# Fitting a nanobody to a Paracoccus helix-turn-helix protein

This site poses a problem of mixed chemistry. Oily methionines and leucines lie among arginines, lysines and aspartates on helices and loops, so a binder must cover nonpolar surface without stranding charges away from water. The target was an HTH domain-containing protein from Paracoccus, possibly a single domain of it, and the binder was a nanobody.

Target sequence: MPYEPNGPGWKRGATSADAAAKIAPRAETLRQMALDALRAAGEPMTADEIAARLRMDRLSIRPRISELKSAGRVVDSGQRGKTQAGKNAVRWRIAGAGGANHG

Starting nanobody: QVQLVESGGGLVQPGGSLRLSCAASGFTLSDYLSSWVRQAPGEGFEWVSSINRYGDTFDGDSAKGRFTTSRDDAKNTLYLQMSNLQPEDTGVYYCATMDDTPSGPDLDSWGQGTQVTVSS

Numbering runs sequentially along each chain rather than following an antibody scheme. Nothing was measured: every structure was predicted, and every effect on binding is a computational judgment of the modelled interface. Each round applied paired edits to the working design, the best nanobody so far.

## CDR2 and CDR3 across the helical face

Round 1 tried S50D and D99Y. In the nanobody, S50 of CDR2 had rested against target M33, and D99 of CDR3 had made a backbone hydrogen bond to target R26. Once both edits were in the sequence, predicted affinity was far lower. No reliable complex emerged. Burying a carboxylate against methionine could be costly, but tyrosine's bulk may also have mattered.

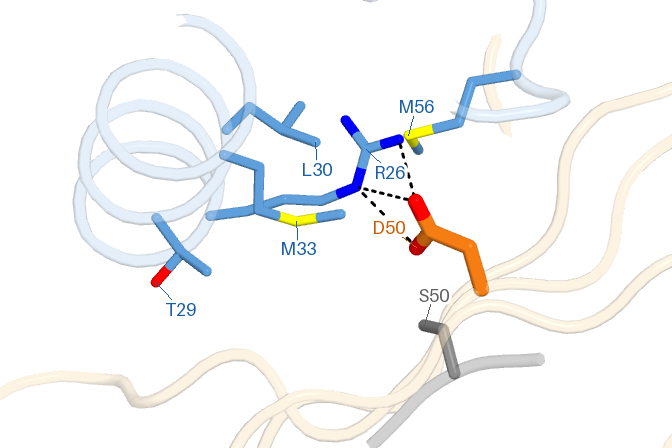
S50D near target T29, M33 and M56, with the old side chain gray, the new one orange and target residues blue. In every panel, a dashed line is a polar contact in that particular model; the description keeps to bonds found in a majority of the models.

Round 2 paired D99G, at the R26 contact, with L107F, at a CDR3 residue that had no consistent target partner. Modelled binding under these edits was severely impaired, and the pose was uncertain. Glycine may have loosened the loop, or phenylalanine crowded it.

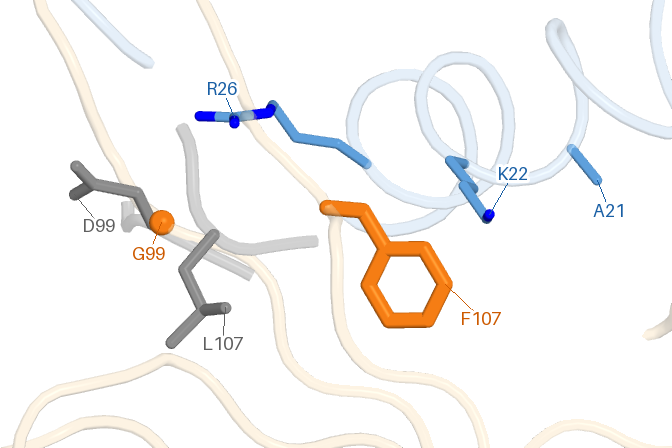
D99G and L107F laid onto the earlier design's pose, with target A21, K22 and R26.

## Around the target's R55 loop

Round 3 combined Y54T and D100E. Binder Y54 had leaned on target R55, while D100 had touched target M56 and made a backbone hydrogen bond to target S60. The predicted effect on affinity was detrimental. The new residues kept those contacts, and E100 added a backbone bond to target D57. However, the pose shifted and binder M98 left target R26, so the longer acid may have been accommodated at a cost elsewhere.

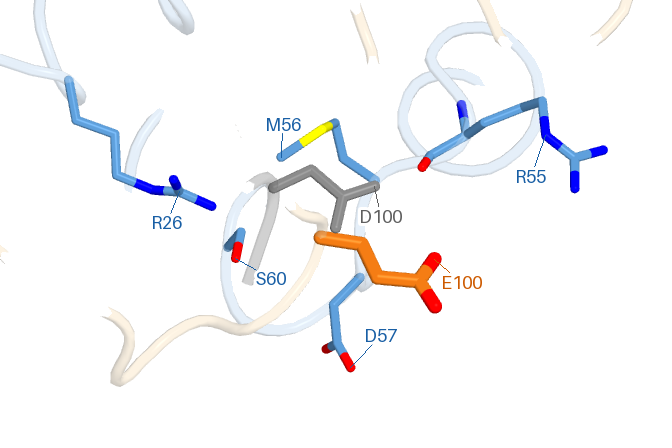
D100E with target R55, M56, D57 and S60.

Round 4 introduced Y54K, at the R55 contact, and D59N, where the binder only grazed target D36. The variant showed reduced binding in the model. N59 remained peripheral, and K54 scarcely reached R55, plausibly because the positive charges repelled each other.

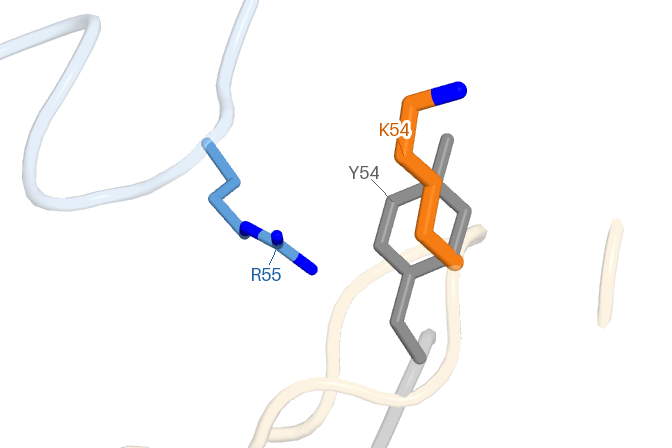
Y54K beside target R55.

Round 5 tested N52K and D99S. Binder N52 had hydrogen-bonded to the backbone of target L54, and D99 to target R26. Against the working design, the pair was predicted to bind far worse. No dependable pose was found. Lysine might have overshot the short amide's reach and brought positive charge near R55, though serine's share is unknown.

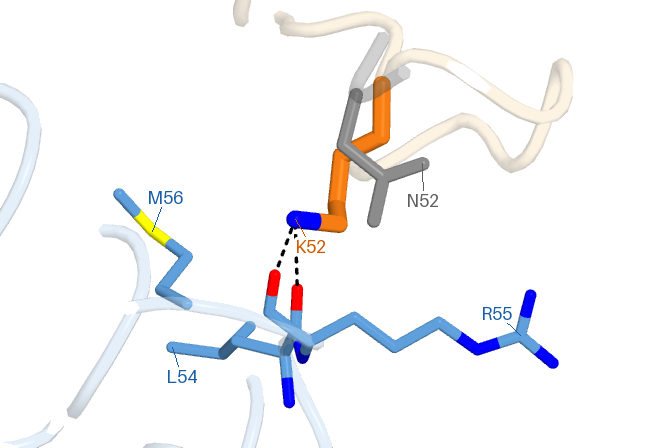
N52K near target L54, R55 and M56.

Round 6 shortened the binder's contacts with R55 and with M56 and S60, through Y54S and D100A. With these in place, the target was predicted to be engaged less well. The pose moved, S54 had no lasting contact, and A100 retained only its backbone bond to S60. Both side chains were probably too small to cover this loop.

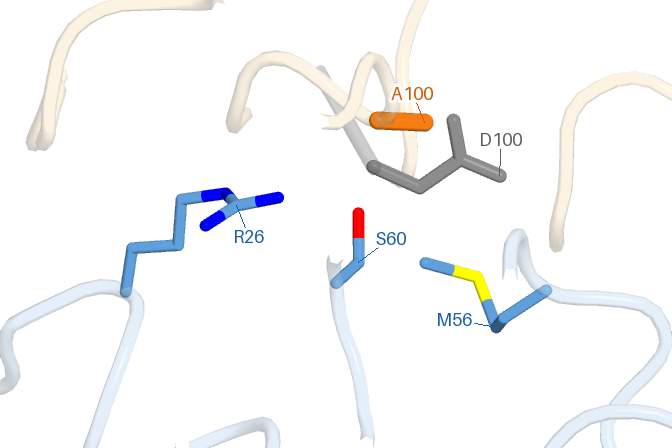
D100A with target R26, M56 and S60.

Round 7 joined F58L to D100E. Binder F58 had covered target M33 and L54, while D100 had met M56 and S60. Once these edits were made, computed affinity was much lower, and the binder could not be placed reliably. D100E had been compatible with a pose in round 3, which casts suspicion on losing the aromatic ring without proving it responsible.

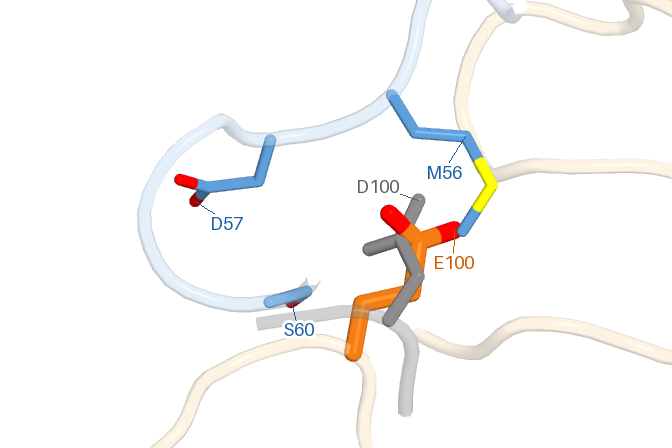
D100E beside target M56, D57 and S60.

## CDR3 and the edges of CDR2

Round 8 brought D59H and M98F. Binder D59 had brushed target D36, and M98 had lain against target R26 and T29. Predicted binding under the pair was improved, and both edits entered the working design. F98 kept those contacts and also reached target P25, while H59 still only skimmed D36. A ring covering more of the helix could explain the gain, as could removing an acid from beside another acid.

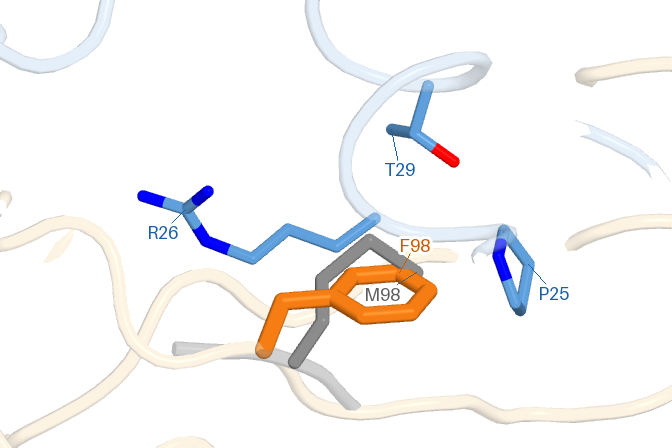
M98F with target P25, R26 and T29.

Round 9 applied Y54L, at the R55 contact, and T101P, where the binder had made a backbone hydrogen bond to target R26. The expected effect on affinity was beneficial, so both were kept. Binder L54 still lay against R55, and P101 now touched target D57. Binder D100 exchanged its backbone bond to S60 for hydrogen bonds to S60 and the D57 backbone, and framework F45 reached target I23. Proline may have stiffened CDR3 in a useful shape, while leucine suited arginine's nonpolar stem.

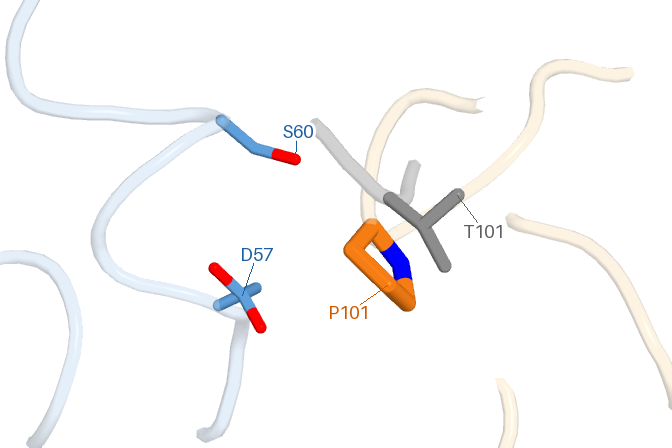
T101P near target D57 and S60.

## The M33 patch and the base of CDR3

Round 10 made L54S and F58V, altering the binder residues that covered target R55 and the M33–L54 patch, respectively. This variant showed greatly reduced predicted binding. S54 lost hold of R55, V58 hardly reached its patch, and the pose shifted. Both smaller side chains probably left nonpolar surface uncovered.

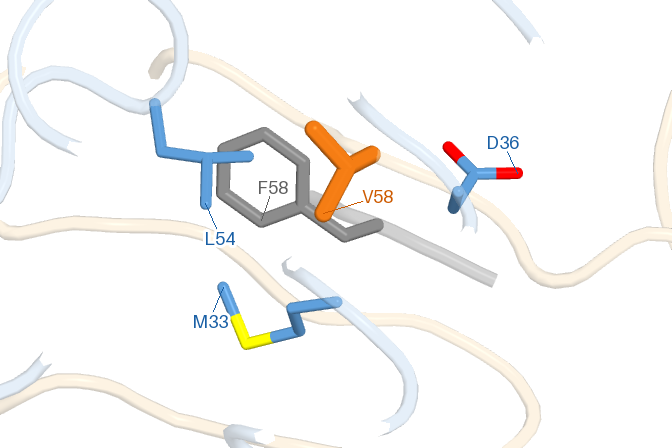
F58V with target M33, D36 and L54.

Round 11 tried F58P on the same patch, together with L107P, where the binder now lightly touched target K22. Relative to the working design, the binding prediction was far worse, with no trustworthy pose. Besides removing the ring, these edits could have distorted the backbone, since proline restricts its angles and cannot donate a hydrogen bond.

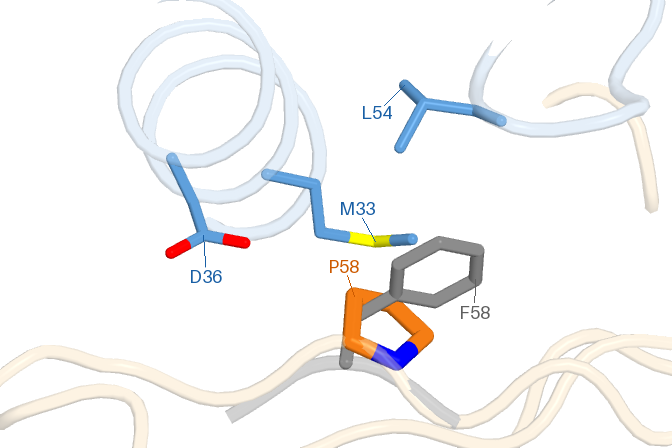
F58P laid onto the earlier design's pose, with target M33, D36 and L54.

Round 12 placed S50P at the M33 contact and L107R at the faint K22 contact. With both present, the target was engaged far less well in the model. P50 touched target T29 as well as M33, but framework W47 lost target M33 and D36, and R107 found no stable partner. Proline may have disturbed the strand supporting W47, and arginine was an unpromising neighbor for lysine.

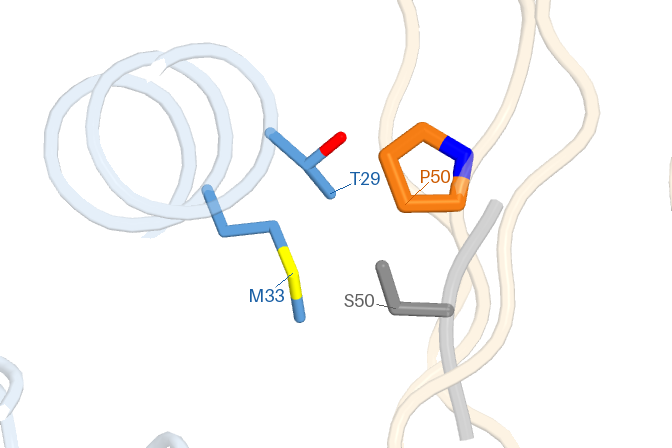
S50P beside target T29 and M33.

Round 13 combined H59D and L107F, at binder positions that grazed target D36 and K22, respectively. Once they were introduced, predicted affinity was lower. D59 stayed marginal, F107 made no sustained contact, and framework D61 lost its salt bridge to target R39. Restoring an acid near D36 may have unsettled that edge, although the starting design had held the bridge with D59.

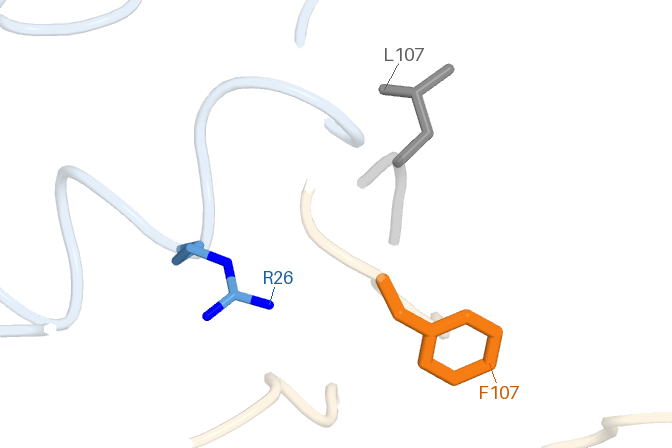
L107F near target R26, with the old binder laid onto the new pose.

## Between the target's R26 helix and S60

Round 14 tested S35N and D100K. In CDR1, S35 had just reached target T29, while D100 had engaged target M56, D57 and S60. Computed binding under these edits was impaired. N35 settled against T29, but K100 only brushed target R26, and binder P102 left target L59 and S60. New polar contacts from binder D99 and D106 apparently did not replace the short acid's network.

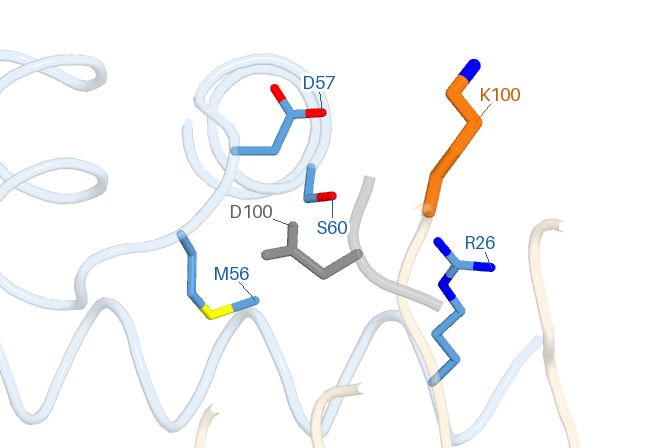
D100K with target R26, M56, D57 and S60.

Round 15 reversed round 8 with H59D, beside target D36, and F98M, where the ring had covered target P25, R26 and T29. The modelled effect on affinity was unfavorable. In a shifted pose, M98 touched R26 and target L30 but missed P25 and T29, and the D61–R39 bridge disappeared again. This supported the round 8 pair without separating its members.

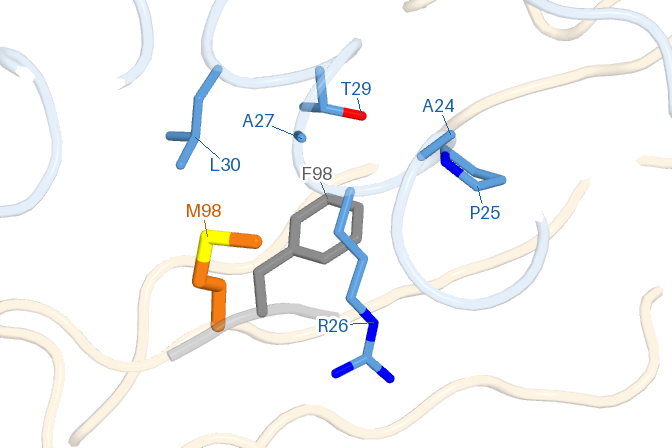
F98M among target P25, R26, T29 and L30.

Round 16 introduced D99A, at the backbone bond to target R26, and L107A, at the slight K22 contact. The variant showed improved predicted binding and became the working design. A99 preserved the bond, showing that it did not need the acid. A107 had no regular partner, and binder F45 lost target I23. These contacts do not explain the gain.

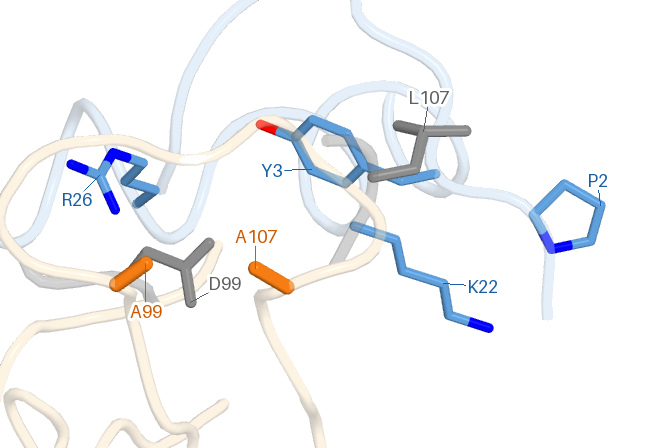
D99A and L107A with target P2, Y3, K22 and R26.

Round 17 paired S50A, against target M33, with F98Y, over target P25, R26 and T29. Compared with the working design, predicted binding was far worse. Both positions kept their contacts, and Y98 added a hydrogen bond to T29, but binder W47 lost target D36 and P102 lost target L59. Moving the hydroxyl groups may have upset a close fit, though the contacts give no clear cause.

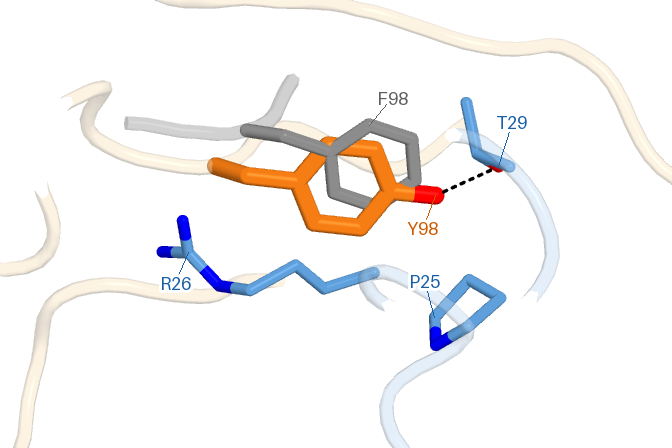
F98Y with target P25, R26 and T29.

## What the target wants from a binder

The best design came from round 16 and carried Y54L, D59H, M98F, D99A, T101P and L107A. Its interface was modelled with confidence, and it was predicted to bind far better than the starting nanobody.

Final nanobody: QVQLVESGGGLVQPGGSLRLSCAASGFTLSDYLSSWVRQAPGEGFEWVSSINRLGDTFHGDSAKGRFTTSRDDAKNTLYLQMSNLQPEDTGVYYCATFADPPSGPDADSWGQGTQVTVSS

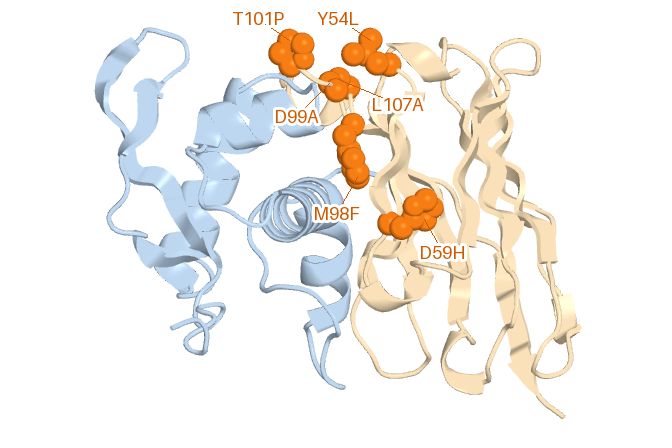
The whole final complex, with the target pale blue, the binder pale orange and side chains that differ from the start as orange spheres.

Because edits came in pairs, preferences at single positions remain inferences. The predictions favor nonpolar cover at the center, with binder L33, W47 and F58 around target M33, F98 over target P25, R26 and T29, and leucine at binder position 54 against target R55. They also favor retaining the binder's small polar S50, the amide of N52 and the short acid D100, along with P101, H59 and alanines at 99 and 107.

Unedited binder residues completed the modelled interface. V37 and F45 covered target W10, while D56, D61, K64 and D108 formed salt bridges with target R55, R39, D36 and R26, respectively.

The predictions argue against shrinking binder F58, replacing S50 or D100, putting a small polar or positive residue at 54, and using bulky residues or proline at 107. They also caution against trusting an added hydrogen bond when the surrounding packing is lost.